# Shaping an antibody against Protein yippee-like

This site on Protein yippee-like poses a mixed chemical problem. A methionine and a tyrosine offer nonpolar surface, but they lie among acidic and basic side chains and exposed loop backbone. A binder has to cover the greasy parts without leaving the polar groups buried and unpaired.

The binder here is an antibody Fv. Every structure and every effect on binding below is computed, a judgement drawn from a predicted interface rather than a measurement.

Target sequence: MGLIYRRFLDGHSRVYCCSECKTHLSHSEALMSKAFQGHHGRAWLFHDVVNIIQGQPQDRPMTTGQHTVCDIFCINCQAVLGWKYEKAFEEDQKYKEGKFILERSLLCEVSA

Starting design: VH: EVTLKESGPALVKPTQTLTLTCTFSGFSMSTTGVGVGWIRQPPGKALEWLANIFHDDSKYYNPSLKNRLTISKDTSKNQVVLTMTNMDPVDTATYYCARIRRQTFDVWGQGTMVTVSS VL: DIQMTQSPSSLSASVGDRVTITCLASEDIDDALAWYQQKPGKAPKLLIYAADTLESGVPSRFSGSGSGTDYTLTISSLQPEDFATYYCQQHYFLIFTFGGGTKVEIK

Numbering runs sequentially along each chain, not by an antibody scheme. Binder residues are marked VH or VL, and unmarked residues belong to the target. Each step is compared with the current lead, the best design so far.

## The CDR3 loops along Met32 to Ala35

VH Gln103, in CDR-H3, rests against the target's Met32. Would you expect VH Q103V to help the binder engage the target?

No, it is predicted to hinder engagement. The variant cannot be placed reliably, so its contacts are unknown. Valine may lack the reach or the polar amide that this position needs.

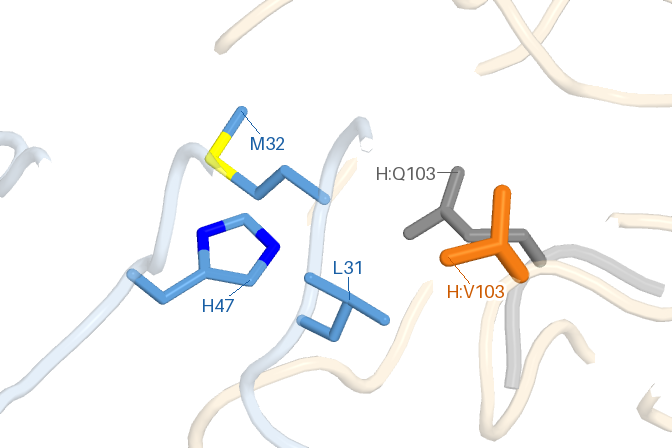
VH Q103V, with the old side chain in gray, the new one in orange and target residues Leu31, Met32 and His47 in blue. The close-ups each come from a single predicted structure, whose polar contacts are dashed; some don't hold up in repeat predictions, and the text doesn't count them.

VL Tyr92, in CDR-L3, lies against Lys34 and Ala35, and its backbone hydrogen-bonds to Ser33 and to the backbone of Lys34. Imagine a binder differing from the current lead only by VL Y92R. How would its affinity compare?

Predicted affinity is far lower, and no dependable bound arrangement emerges. Arginine would remove a flat ring and bring positive charge near Lys34, either of which could unsettle the backbone pairing.

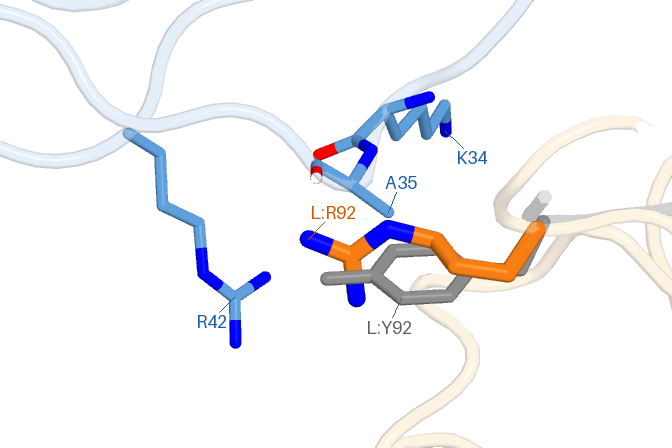
VL Y92R laid onto the earlier design's pose, beside Lys34, Ala35 and Arg42.

VL Leu94, in the same loop, contacts Met32, Ser33 and Tyr95. Suppose VL L94V were present. Would this become a poorer binder?

No, it is predicted to be a better one, and it becomes the current lead. Valine keeps Met32 and Tyr95 and gives up Ser33. Its compact side chain may cover the nonpolar pair with less crowding.

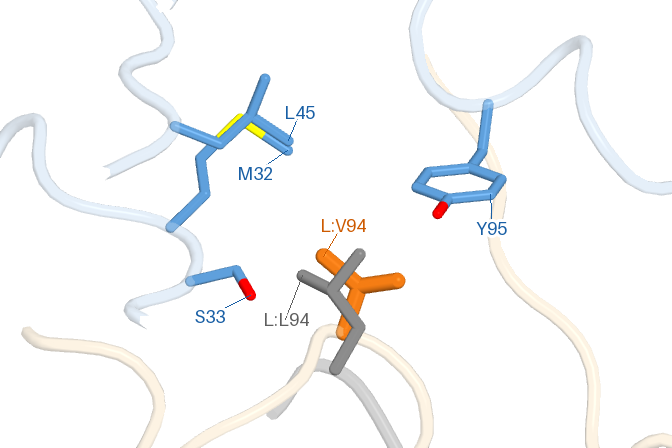
VL L94V with Met32, Ser33, Leu45 and Tyr95.

VL Tyr92 still lies along Ser33, Lys34 and Ala35. Does the uncharged replacement VL Y92L make the association less stable?

Yes, the modelled association is far less stable, again without a trustworthy pose. Added charge therefore cannot explain both results at this position. The ring itself probably matters, perhaps by holding the backbone in register with the target.

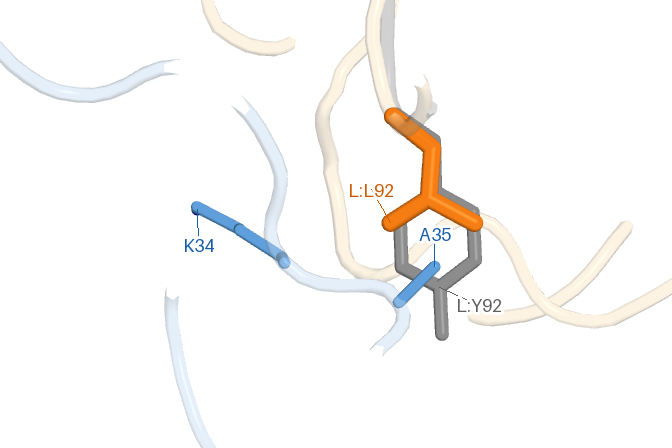
VL Y92L beside Lys34 and Ala35.

## CDR-H1, CDR-L3 and their neighbours

VH Thr32, in CDR-H1, sits against Ala30. Does binding get worse or better with VH T32N?

Worse, according to the prediction. Asparagine only grazes His27, Glu29, Ala30, His47 and Asp48. A polar amide is plausibly a poorer partner for alanine's methyl group than branched threonine is.

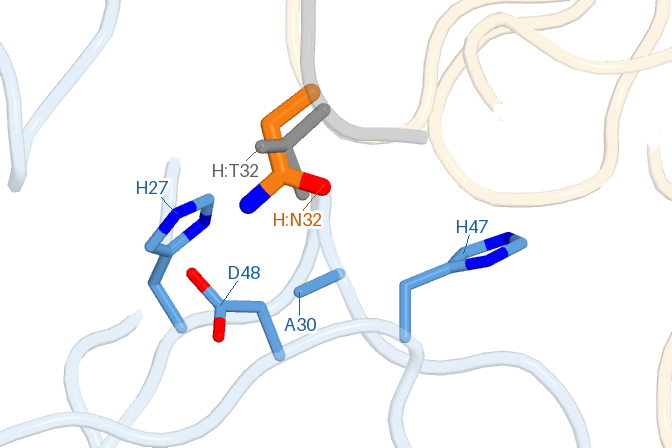
VH T32N among His27, Ala30, His47 and Asp48.

VL His91, in CDR-L3, makes no lasting contact with the target. Is VL H91K expected to keep, gain or lose binding?

It is expected to lose a great deal. The variant finds no reliable placement, and contacts do not explain the loss. The histidine may support the loop that presents VL Tyr92.

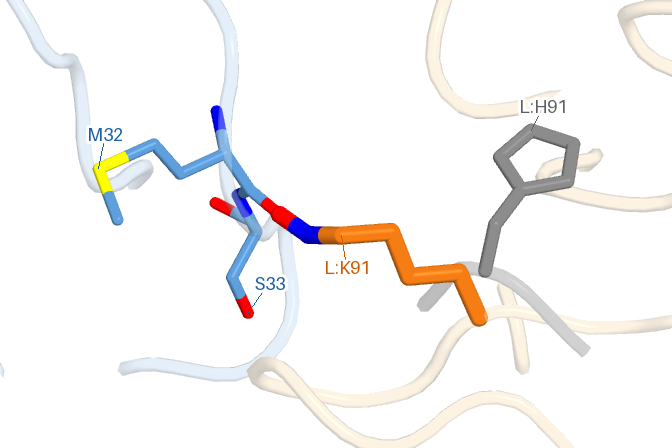
VL H91K near Met32 and Ser33.

In the current lead, VL Phe93 of CDR-L3 touches Ala35, Phe36 and Tyr95. Would you expect VL F93S to help engagement?

Yes, it is predicted to help, and the replacement is carried forward. Serine merely brushes Met32, Ser33 and Ala35, so new contacts do not account for the gain. Removing the ring might let the rest of the loop settle more comfortably.

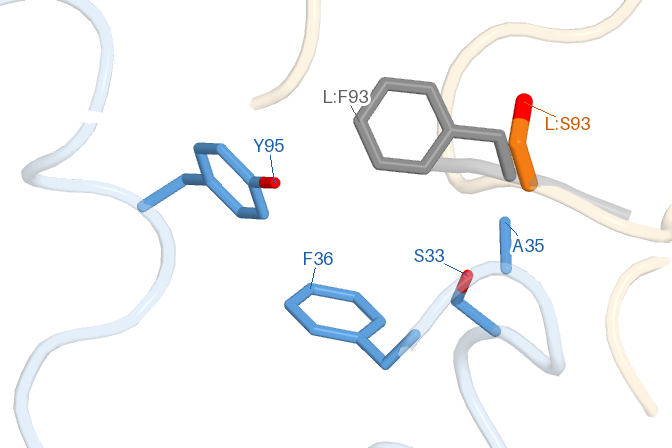
VL F93S with Ser33, Ala35, Phe36 and Tyr95.

## The VH loops facing Glu29, His47 and Lys99

VH Thr32 touches Ala30, VH Tyr60 in CDR-H2 meets Met32 and Tyr95, and VH Arg101 in CDR-H3 forms a salt bridge with Glu29. Imagine making VH T32V/Y60R/R101Y together. How would affinity compare with the current lead?

Computed affinity is higher, and all three replacements are kept. VH Val32 stays on Ala30, VH Arg60 retains only Tyr95, and VH Tyr101 leans against Glu29 in place of the salt bridge. Nearby, VH Arg102 gains a hydrogen bond to Ser13, while VH Gln103 now touches Leu31 and shifts its hydrogen bond from the backbone of Met32 to that of Leu31. CDR-H3 may be seated better, but this step cannot credit any single replacement.

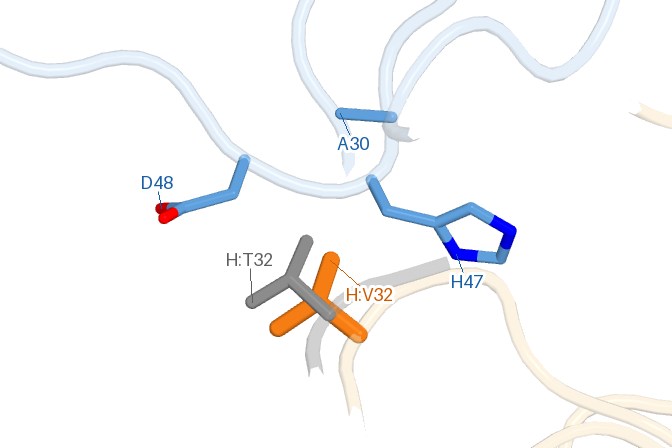
VH T32V beside Ala30, His47 and Asp48.

VH Ser58, in CDR-H2, is in glancing contact with His47, Tyr95 and Lys99. Suppose VH S58D were present. Would the binder be poorer?

Yes, it is predicted to be poorer. Aspartate skims the same residues and Met32 without forming a salt bridge to Lys99. That lysine already pairs with VH Asp56, so a second carboxylate may shed water for little return.

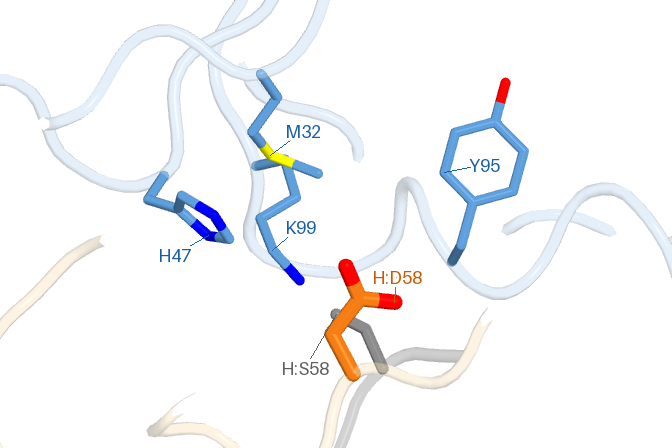
VH S58D with Met32, His47, Tyr95 and Lys99.

VH Asp56, in CDR-H2, holds that salt bridge to Lys99. Does lengthening it through VH D56E make the association less stable?

No, modelled stability is about the same, and the current lead stands. Glutamate keeps the bridge, lies against Lys99 and hydrogen-bonds to His47, while VH Gln103 loses its packing against Leu31. These changes may offset each other, with the charge mattering more than the length.

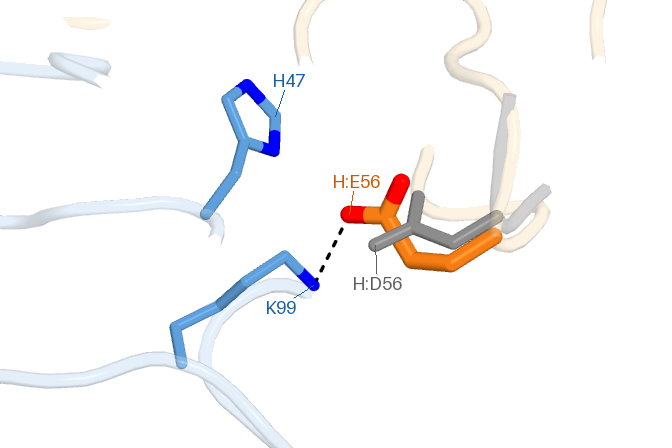
VH D56E beside His47 and Lys99.

VH Phe54, also in CDR-H2, rests on His47. Does binding get worse or better with VH F54S?

Most likely neither, by the prediction, so phenylalanine stays. Serine scarcely reaches His47, but a salt bridge appears between VH Lys66 and Asp92. Either the ring contributes little here or the new pair compensates.

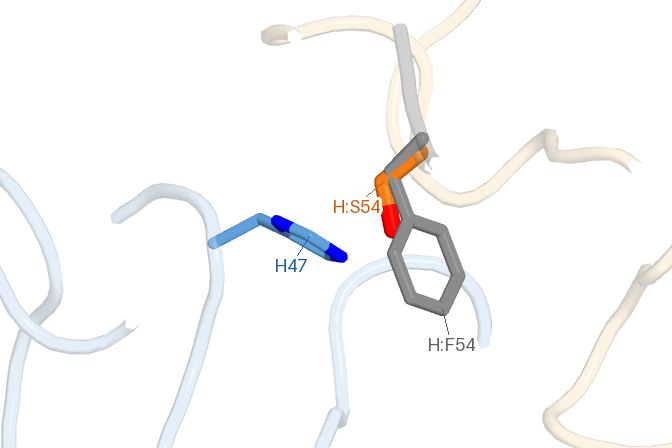
VH F54S next to His47.

VH Val32 contacts Ala30. Is the return to threonine, VH V32T, expected to keep, gain or lose binding?

It is expected to keep it, and valine remains in the current lead. Threonine touches Ala30 too, suggesting that their shared branched shape is what counts. The earlier triple gain therefore probably owes more to VH Y60R, VH R101Y or both.

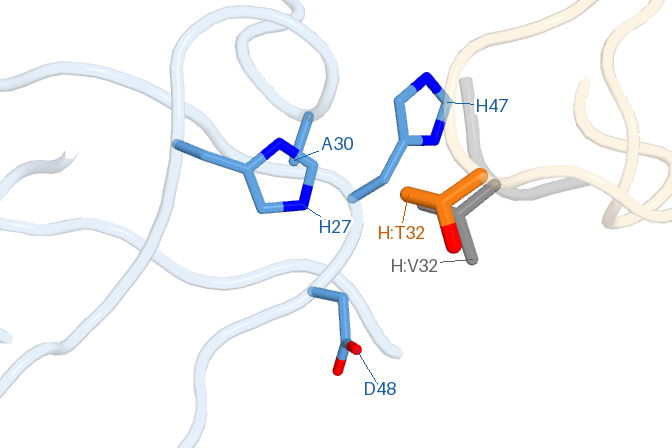
VH V32T among His27, Ala30, His47 and Asp48.

## The Met32 and Tyr95 patch

VH Arg60 lies against Tyr95. Would you expect VH R60W to help the binder engage this patch?

No, it is predicted to hinder engagement severely. Tryptophan reaches both Met32 and Tyr95, but VL Val94 loses its contact with Tyr95. The bulky indole may crowd a surface that the two chains share.

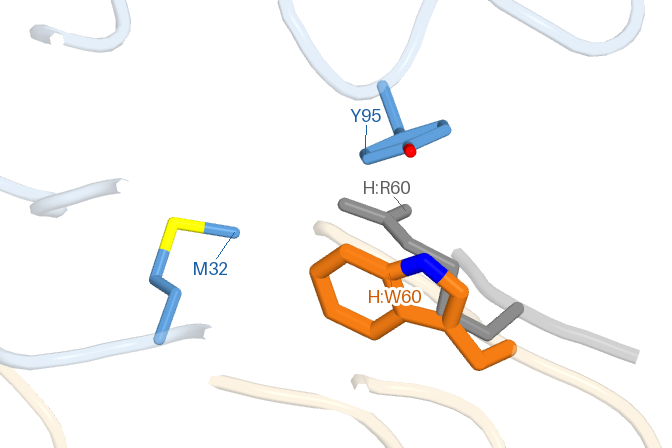
VH R60W with Met32 and Tyr95.

Imagine instead that the same arginine, against Tyr95, is changed by VH R60I. How would affinity compare?

Predicted affinity is higher, making this the current lead. Isoleucine keeps the Tyr95 contact, and VH Phe54 now reaches Met32. A compact aliphatic group seems to cover the tyrosine while leaving its neighbours room.

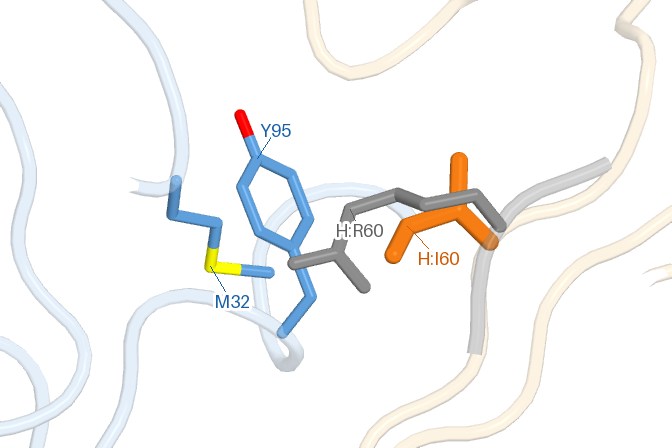
VH R60I with Met32 and Tyr95.

VH His55, in CDR-H2, touches His47, VH Ile60 touches Tyr95, and VL Val94 touches Met32 and Tyr95. Suppose VH H55S/I60Y and VL V94I were present together. Would the binder be poorer?

Yes, it is predicted to be far poorer, and none of these replacements is kept. VH Ser55 has no persistent target contact, VH Tyr60 and VL Ile94 each meet Met32 and Tyr95, and VH Phe54 loses Met32. Crowding of the patch would fit earlier steps, but the lost His47 contact could also be responsible.

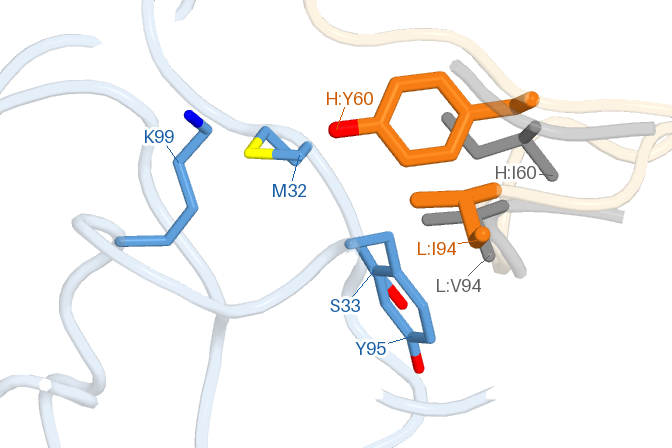
VL V94I and VH I60Y with Met32, Ser33, Tyr95 and Lys99.

## The whole interface

The best design overall carries VH T32V/Y60I/R101Y and VL F93S/L94V. It is predicted to bind far better than the starting design, and its interface is modelled with confidence.

Final design: VH: EVTLKESGPALVKPTQTLTLTCTFSGFSMSTVGVGVGWIRQPPGKALEWLANIFHDDSKIYNPSLKNRLTISKDTSKNQVVLTMTNMDPVDTATYYCARIYRQTFDVWGQGTMVTVSS VL: DIQMTQSPSSLSASVGDRVTITCLASEDIDDALAWYQQKPGKAPKLLIYAADTLESGVPSRFSGSGSGTDYTLTISSLQPEDFATYYCQQHYSVIFTFGGGTKVEIK

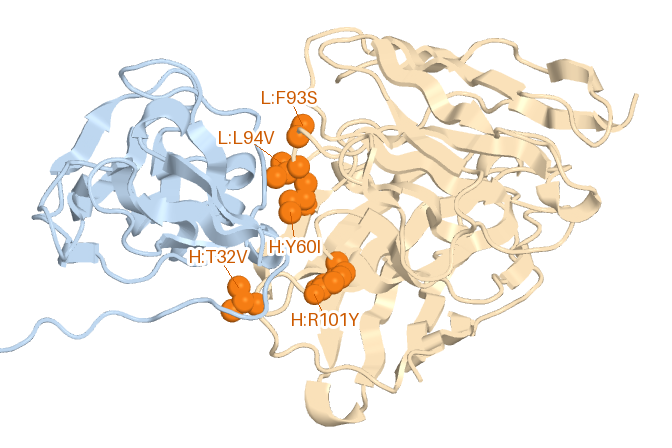
The final complex, with the target in pale blue, the binder in pale orange and side chains that differ from the start as orange spheres.

Along Ser33 to Ala35, the predictions favor VL Tyr92 with its backbone hydrogen bonds, flanked by VL His91 and a small VL Ser93. On the patch formed by Met32 and Tyr95, they favor compact branched hydrocarbons, namely VL Val94 and VH Ile60. VH Gln103 meets both the side chain and the backbone of Met32, and either valine or threonine at VH position 32 suits Ala30.

Complementary charges complete the modelled interface. VL Asp28 and VL Asp30 pair with Arg42, the latter also with Lys34. VH Arg102 pairs with Glu29 beside VH Tyr101, and either acid at VH position 56 serves Lys99, which also hydrogen-bonds to VH Ser58. VH Phe54 and VH His55 cover His47, although the phenylalanine appears dispensable in the design where it is replaced.

The predictions argue against arginine or leucine at VL position 92 and lysine at VL position 91. In VH, they disfavor valine at 103, asparagine at 32, an extra acid at 58 and a bulky ring such as tryptophan at 60. Around Met32 and Tyr95, they favor side chains that leave room for one another over those that touch the most surface.